A binder for this site on the sigma subunit of DNA-directed RNA polymerase from Actinomycetes faced two kinds of chemistry on one largely helical surface. Acidic side chains, which are costly to strip of water, lay alongside aromatic and aliphatic ones, which favor burial.

Target sequence: MQPGTGGFAEVYAAHVAPVWRYVRLRVPADSDAEDVTSQVFERAIRAWPGYDPARGSVGAWLTGIARYTVADWWRRAGRELPTDPAAPSLAGGTADDDPEGEVLRRLGADEVRRRLGHLTPREREAVALRFGSELTSAEIGALLDVTPSAARMLVHRAVGRLREVLADE

Starting minibinder, 68 residues: MTAEEFFEKYLERVKEAGGDEDEMERAKDEALRELRESGFSPEDKQLVHRAVLQRYIIDLIKEFDKRQ

This is the structural model for those sequences.
């Protein structure tokens, strides 16, 4: 039996959708998200020989690369990394079966940016990790350098604040 | 030129690259630049942009997997 006969193609097939969802929440336009997602996987291919499953799942590892790539994208644009995604389009036509994204789709891009302003910087990123990626609280905690319990509380608080914003319409 | 003919032109450049990753990246960058400057509709530009990027990554993965 040969490990890796599926190769990186299986990694790409399994993870392109969650990476796209995360990136889509962090950059302003669909074309930017396509560029960044492409760059995430280009970087992932080059880093793949160093991936260590003992340190985390492939999904968490890829999300870490996505976080770096988003930060780099904002830096190249001559702007500081925003604490919330700059009002990206949340009405992705291919995300029809994403009930967790349903809340964000109802608000529209400009309104989402305004309403995320009530969240702390870590809460905003936790929303992107929760609604984009399918990471456990432990994985979110590792990415944000907090405990799993703190990650759970942060996500819970952020989701609660978003629900309050929708209720106050 | 149709959007399909444009994409086929990109595919021919990738074929000519023969697995050379620098040439593949150059072909992708050139195709996206030409698409941006084209007279295609916004819808066709978005469709072809996505197709080029997805195909580029798939071809890059194939080259990587050959070496592993």
């Amino acid at each position: 039996m040969q490990p890796g006969t599926g190769g990186f193609a299986e990694v790409y097939a399994a993870h392109v959708a969650p990476v796209w969802r995360y990136v889509r929440l962090r950059v302003p336009a669909d074309s930017d998200a396509e560029d960044v997602t492409s760059q995430v996987f280009e970087r992932a291919i080059r880093a793949w020989p160093g991936y260590d499953p003992a340190r985390g799942s492939v999904g968490a590892w890829l999300t870490g690369i996505a976080r770096y790539t988003v930060a780099d994208w904002w830096r190249r644009a001559g702007r500081e990394l925003p604490t919330d995604p700059a009002a990206p389009s949340l009405a992705g036509g291919t995300a029809d079966d994403d009930p967790e994204g349903e809340v964000l789709r109802r608000l529209g891009a400009d309104e989402v940016r305004r309403r995320l302003g009530h969240l702390t910087p870590r809460e905003r990123e936790a929303v992107a990790l929760r609604f984009g990626s399918e990471l456990t609280s432990a994985e979110i905690g590792a990415l944000l350098d907090v405990t799993p319990s703190a990650a759970r509380m942060l996500v819970h608080r952020a989701v609660g604040r978003l629900r309050e914003v929708l209720a106050d319409e | 030129m149709t959007a399909e003919e444009f994409f086929e032109k990109y595919l021919e450049r990738v074929k000519e690259a023969g697995g050379d990753e620098d040439e593949m990246e150059r072909a992708k960058d050139e195709a996206l630049r030409e698409l941006r400057e084209s007279g295609f509709s916004p819808e066709d530009k978005q469709l072809v942009h996505r197709a080029v990027l997805q195909r580029y990554i798939i071809d890059l993965i194939k080259e990587f997997d050959k070496r592993q």

Every structure and outcome here was predicted computationally, and none was checked by experiment.

The starting binder lay against the target through its third helix. Binder H49, R50 and L53 met the acidic patch at target E34 and D35, while binder Y56 and L60 met target E42. Binder I57, I61 and F64 covered a hydrophobic stretch that included target F8, Y12, I45 and W48, and binder D65 hydrogen-bonded to the target backbone. Each mutant was made from the baseline, meaning the best binder up to that point.

## Mutant 1: E25H and F64E

E25H with F64E raised a flag for a possible large loss of predicted affinity. Binder E25, on the second helix, had sat near the like-charged target E42, and binder F64 had rested against target F8, I45 and W48. The mutant could not be placed reliably. Putting a carboxylate against hydrophobic residues probably outweighed any relief of repulsion.

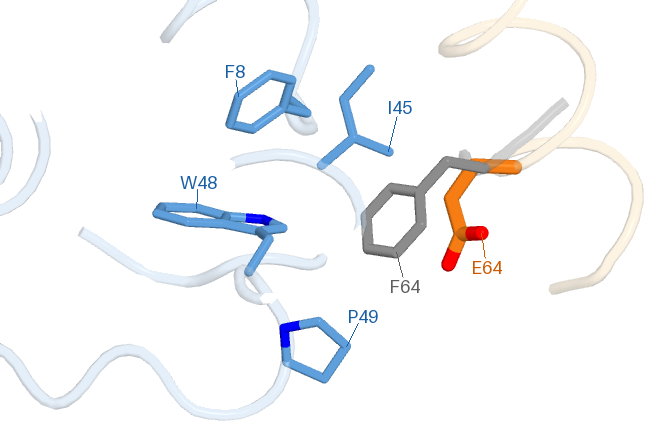
F64E near target F8, I45, W48 and P49, with the old side chain gray, the new one orange and target residues blue. Here and below, any dashes link polar atoms that lie close in one sampled model; only those that persist from model to model count as bonds in the text.

## Mutant 2: H49Q and R50M

What H49Q and R50M produced was far weaker predicted binding. Binder H49 had hydrogen-bonded to target D35, and binder R50 had formed a salt bridge with target E34. No dependable binding mode emerged, plausibly because two neutral replacements complemented the acidic patch poorly.

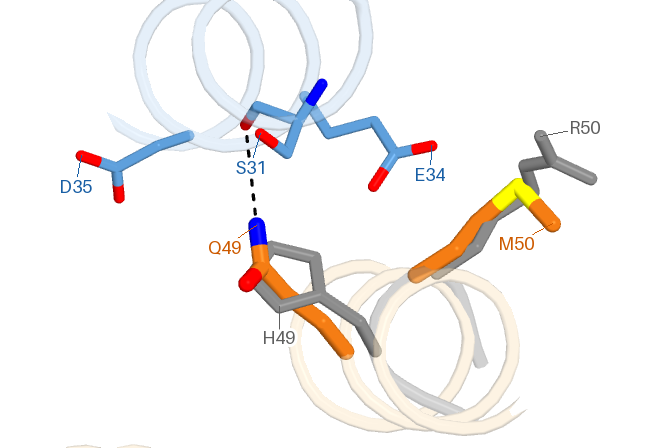
H49Q and R50M beside target S31, E34 and D35.

## Mutant 3: Q46L and D65E

Relative to the baseline, Q46L with D65E did essentially nothing to predicted binding. Binder Q46 had only grazed the target, whereas leucine settled against target D30 and S31. Binder E65 kept the hydrogen bonds to the backbone of target F8 and A9 but lost aspartate's packing against target G7 and F8. Binder I57 and F64 picked up target F41 and P49, respectively. Gains and losses may have cancelled, and neither mutation was kept.

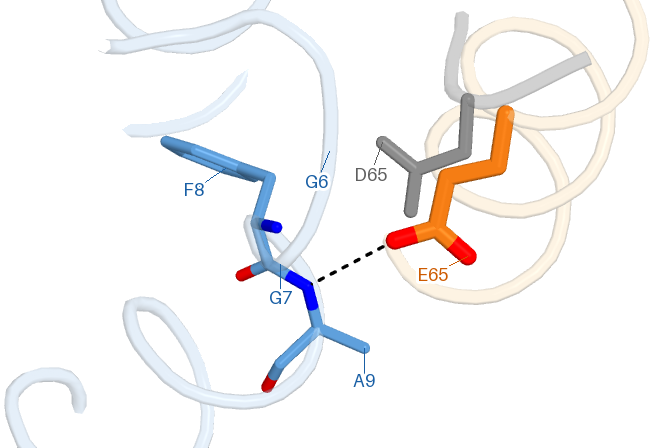
D65E beside target G6, G7, F8 and A9.

## Mutant 4: L47A and K62E

In silico, L47A with K62E raised affinity for the target. Both positions lay on the binder's third helix, and neither made steady target contact before or after, so the contacts did not explain the gain. This mutant became the baseline.

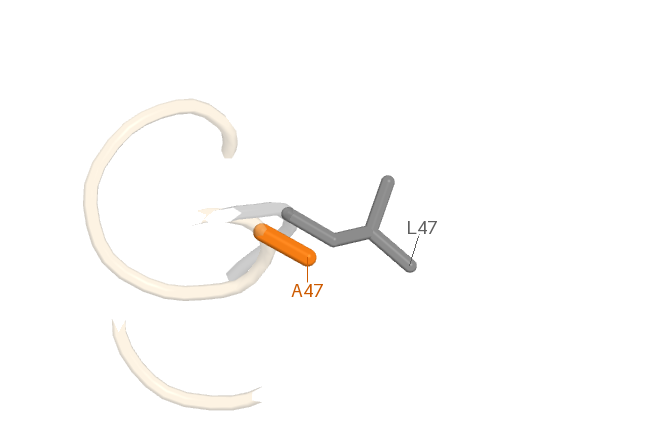
L47A, with no target residue close enough to be drawn.

## Mutant 5: H49W, I57R, F64A and D65E

The predicted consequence of H49W, I57R, F64A and D65E was greatly weakened binding. No trustworthy pose remained. Binder I57 had packed against target Y12, S38 and E42, where arginine may have been hard to accommodate. Alanine removed the ring of binder F64, and tryptophan replaced the histidine that bonded to target D35. The blame could not be divided among the four mutations.

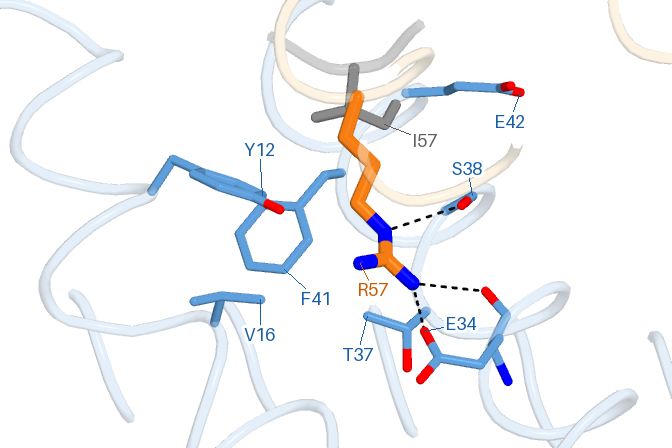
I57R amid target residues including Y12, S38, F41 and E42.

## Mutant 6: Y56F and F64R

The computed affinity of the Y56F and F64R mutant came out far behind the baseline. Binder F56 still touched target E42 but lacked the hydroxyl that had bonded to it. Binder R64 kept contact with target I45, lost F8 and W48, and lay against the like-charged target R46. Binder D65 also lost its hydrogen bonds to the target backbone, suggesting that this end of the helix had been unsettled.

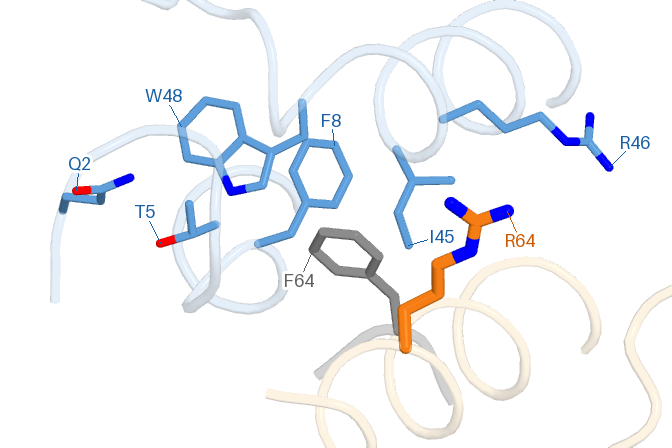
F64R with target residues including F8, I45, R46 and W48.

## Mutant 7: F64W and D65L

The flag on F64W with D65L was a possible steep drop in modelled affinity. The binder's placement became uncertain. Leucine could not accept the hydrogen bonds that binder D65 had made with the backbone of target F8 and A9, and tryptophan may have been too bulky for phenylalanine's place against target F8, I45 and W48.

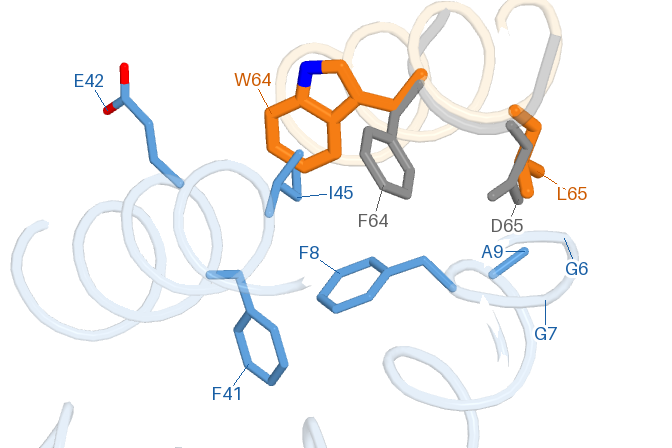
D65L and F64W, laid onto the earlier design's pose, near target residues including G7, F8, A9 and I45.

## Mutant 8: H49K and D59S

Where the target was concerned, H49K with D59S produced tighter predicted binding. Binder H49 had offered a hydrogen bond to target D35. Lysine, longer and reliably charged, formed a salt bridge there and hydrogen-bonded to both the side chain and backbone of target S31, although binder L53 lost contact with target D35. Binder position 59 had no steady target contact either way, so lysine was the likelier contributor, though it was not tested alone. Both mutations entered the baseline.

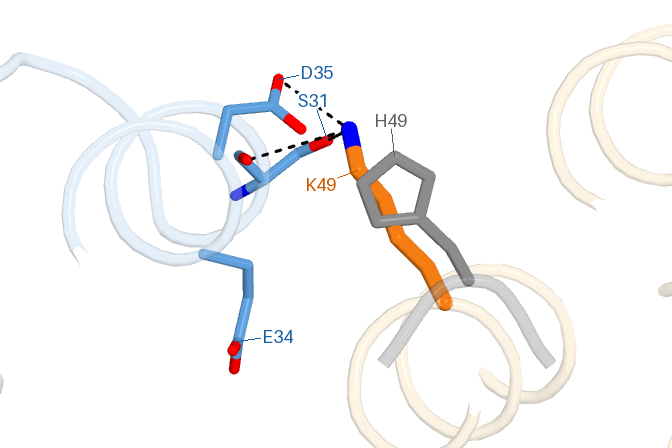
H49K beside target S31, E34 and D35.

## Mutant 9: R50N and I61M

What R50N and I61M did to predicted binding was reduce it sharply. There was no reliable pose to inspect. Asparagine could not reproduce the salt bridge from binder R50 to target E34, and flexible methionine may have fitted less well than branched isoleucine against target F8, A9, Y12 and I45.

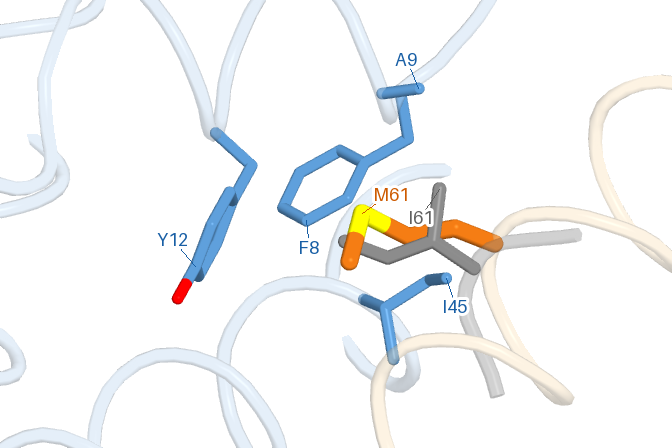
I61M among target F8, A9, Y12 and I45.

## Mutant 10: K49Q and Q54V

In silico, K49Q with Q54V lowered affinity by a wide margin. Binder Q49 kept only the hydrogen bond to the backbone of target S31. The salt bridge to target D35 disappeared, as did the neighboring one from binder R50 to target E34. Binder position 54 merely brushed target Y12 in either form, which pointed to the lost charge as the likelier cause.

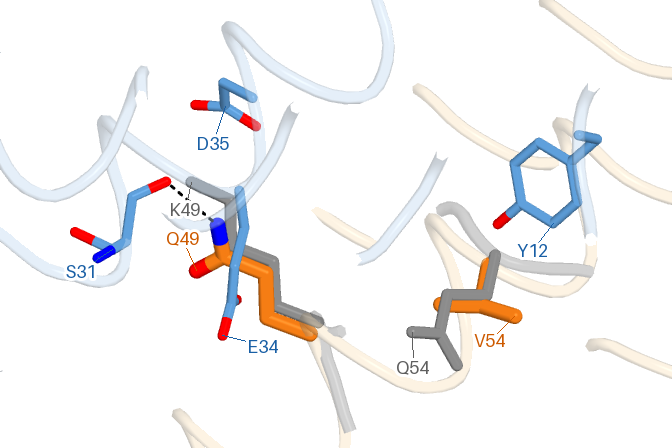
K49Q and Q54V with target Y12, S31, E34 and D35.

## Mutant 11: L60W and F64Y

The modelled consequence of L60W with F64Y was much weaker binding. Binder L60 had lain against target E42, and binder F64 against target F8, I45 and W48. The mutant had no well-defined pose, but tryptophan's bulk or a tyrosine hydroxyl in hydrophobic surroundings could have spoiled the fit.

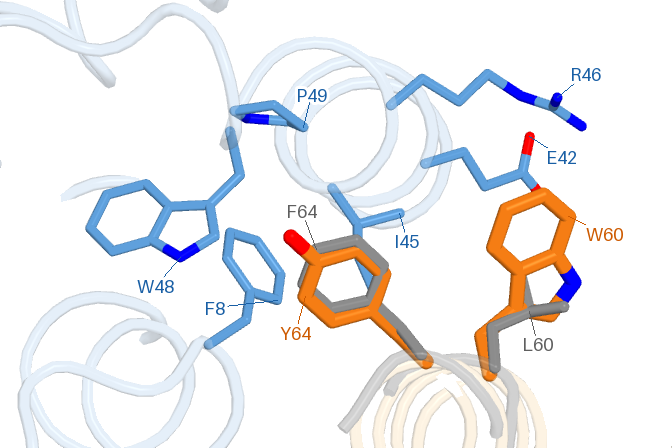
F64Y and L60W near target F8, E42, I45, R46, W48 and P49.

## Mutant 12: K49E and F64D

Set against the baseline, the predicted affinity of K49E with F64D fell far behind. No convincing complex resulted. Glutamate presumably turned the attraction between binder K49 and target D35 into repulsion, while aspartate offered a small charged group where a ring had covered target F8, I45 and W48.

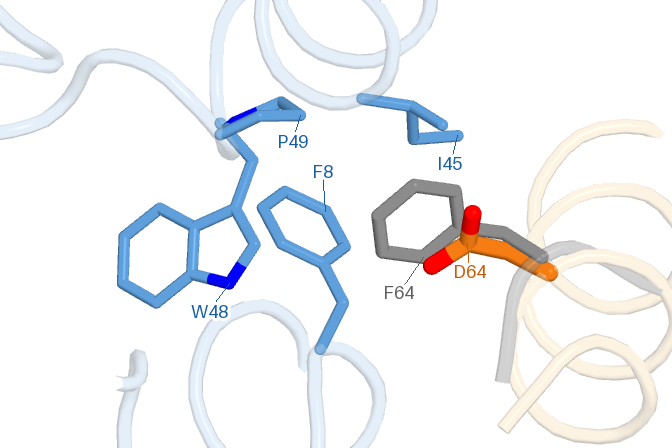
F64D, laid onto the earlier design's pose, near target F8, I45, W48 and P49.

## Mutant 13: I61F and F64V

I61F with F64V was flagged for a possible major loss of computed affinity. Binder I61 and F64 had shared target F8 and I45, and the mutant could not be positioned with confidence. Both replacements were hydrophobic, which suggested that this surface also depended on side-chain size and shape.

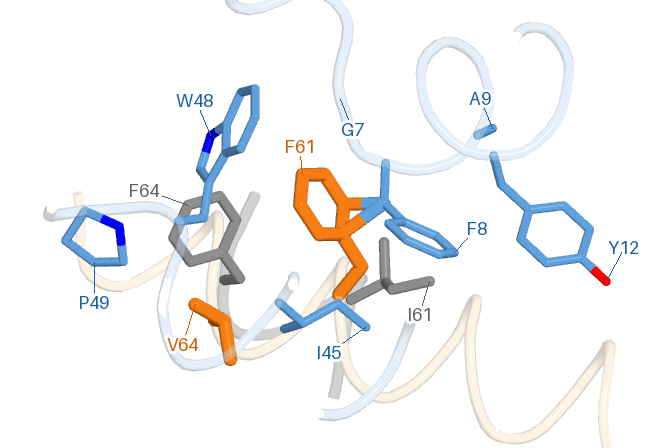
I61F and F64V with target residues including F8, Y12, I45 and W48.

## Mutant 14: K49R and I57A

What K49R and I57A produced in the prediction was much weaker binding. The new contacts could not be established. Arginine kept the positive charge but may not have matched lysine's geometry at target S31 and D35. Alanine removed most of the side chain that had lain against target Y12, S38 and E42, possibly leaving a gap.

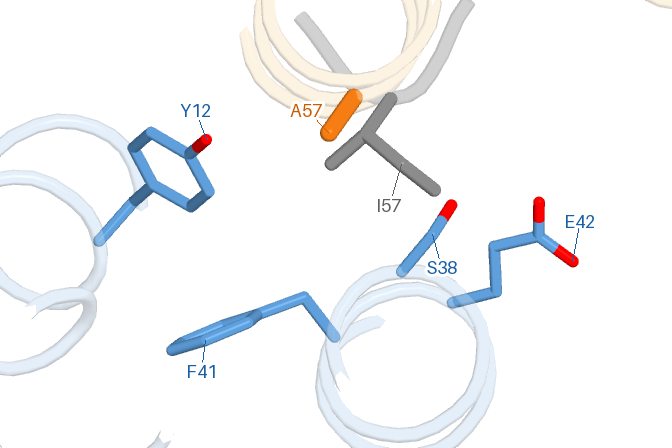
I57A beside target Y12, S38, F41 and E42.

## Mutant 15: Q46L and L60F

Relative to the baseline, Q46L with L60F greatly reduced predicted binding. Binder L46 again met target D30 and S31, and binder F60 reached beyond target E42 to I45 and R46, while binder D65 lost its packing against target F8. Since Q46L had been tolerated in mutant 3, the larger ring was the likelier problem, despite its added contacts.

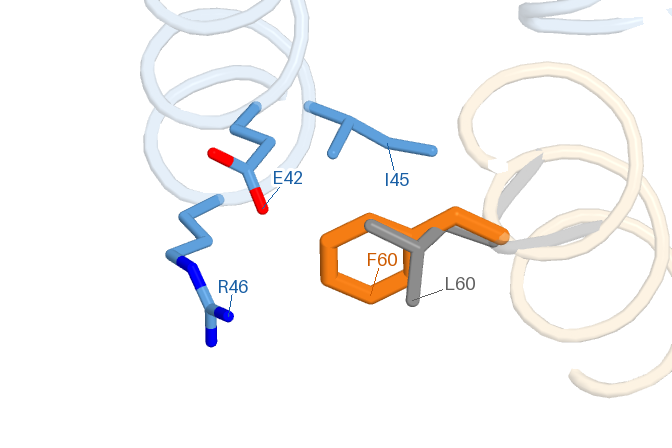
L60F beside target E42, I45 and R46.

## Mutant 16: M24L, P42E, Q46L and R50H

In silico, M24L, P42E, Q46L and R50H together raised affinity. Binder L46 turned a glancing contact into packing against target D30 and S31. Binder H50 stayed against target E34, with a hydrogen bond replacing the salt bridge, and binder F64 gained target P49. Binder positions 24 and 42, on the second and third helices, made no steady target contact before or after. No single mutation could be credited, and all four were kept.

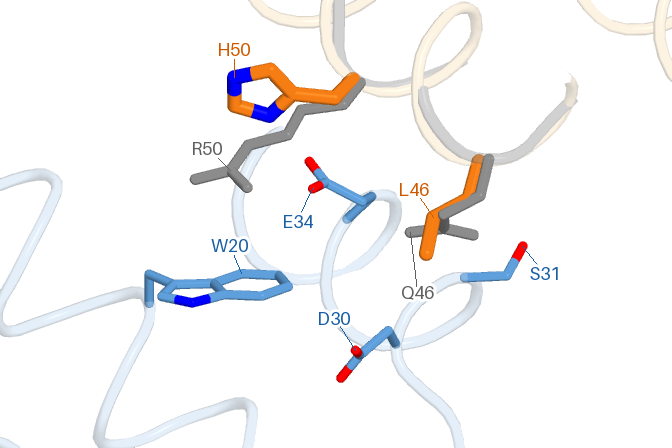
Q46L and R50H near target W20, D30, S31 and E34.

## What the target wants from a binder

Mutant 16 was the best design overall and was predicted to bind far better than the start. It carried M24L, P42E, Q46L, L47A, H49K, R50H, D59S and K62E.

Final sequence: MTAEEFFEKYLERVKEAGGDEDELERAKDEALRELRESGFSEEDKLAVKHAVLQRYIISLIEEFDKRQ

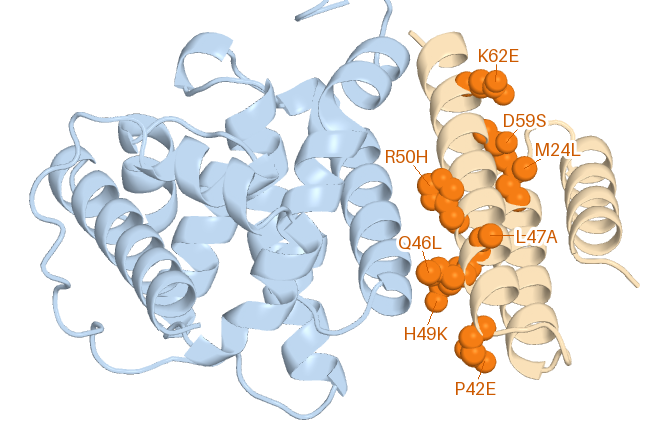
The final complex, with the target pale blue, the binder pale orange and side chains that differ from the start as orange spheres.

At the acidic end of the site, the predictions favored lysine at binder position 49, engaging target S31 and D35, and a hydrogen-bond donor, histidine or arginine, at binder position 50 for target E34. Binder L46 added packing but had no isolated benefit. In the middle, the favored design retained binder L53 and I57 over target S38, with the Y56 hydroxyl and moderately sized L60 facing target E42.

At the hydrophobic end, the predictions favored the binder's branched I61 and plain aromatic F64 against target F8, I45 and their neighbors, with a carboxylate at binder position 65 for the target backbone. Every mutant that replaced F64 fared far worse, though each also carried other mutations. With the same caveat, the predictions argued against glutamine or glutamate at binder position 49, alanine or arginine at 57, aromatic bulk at 60, and any change of shape or polarity at 61 and 64.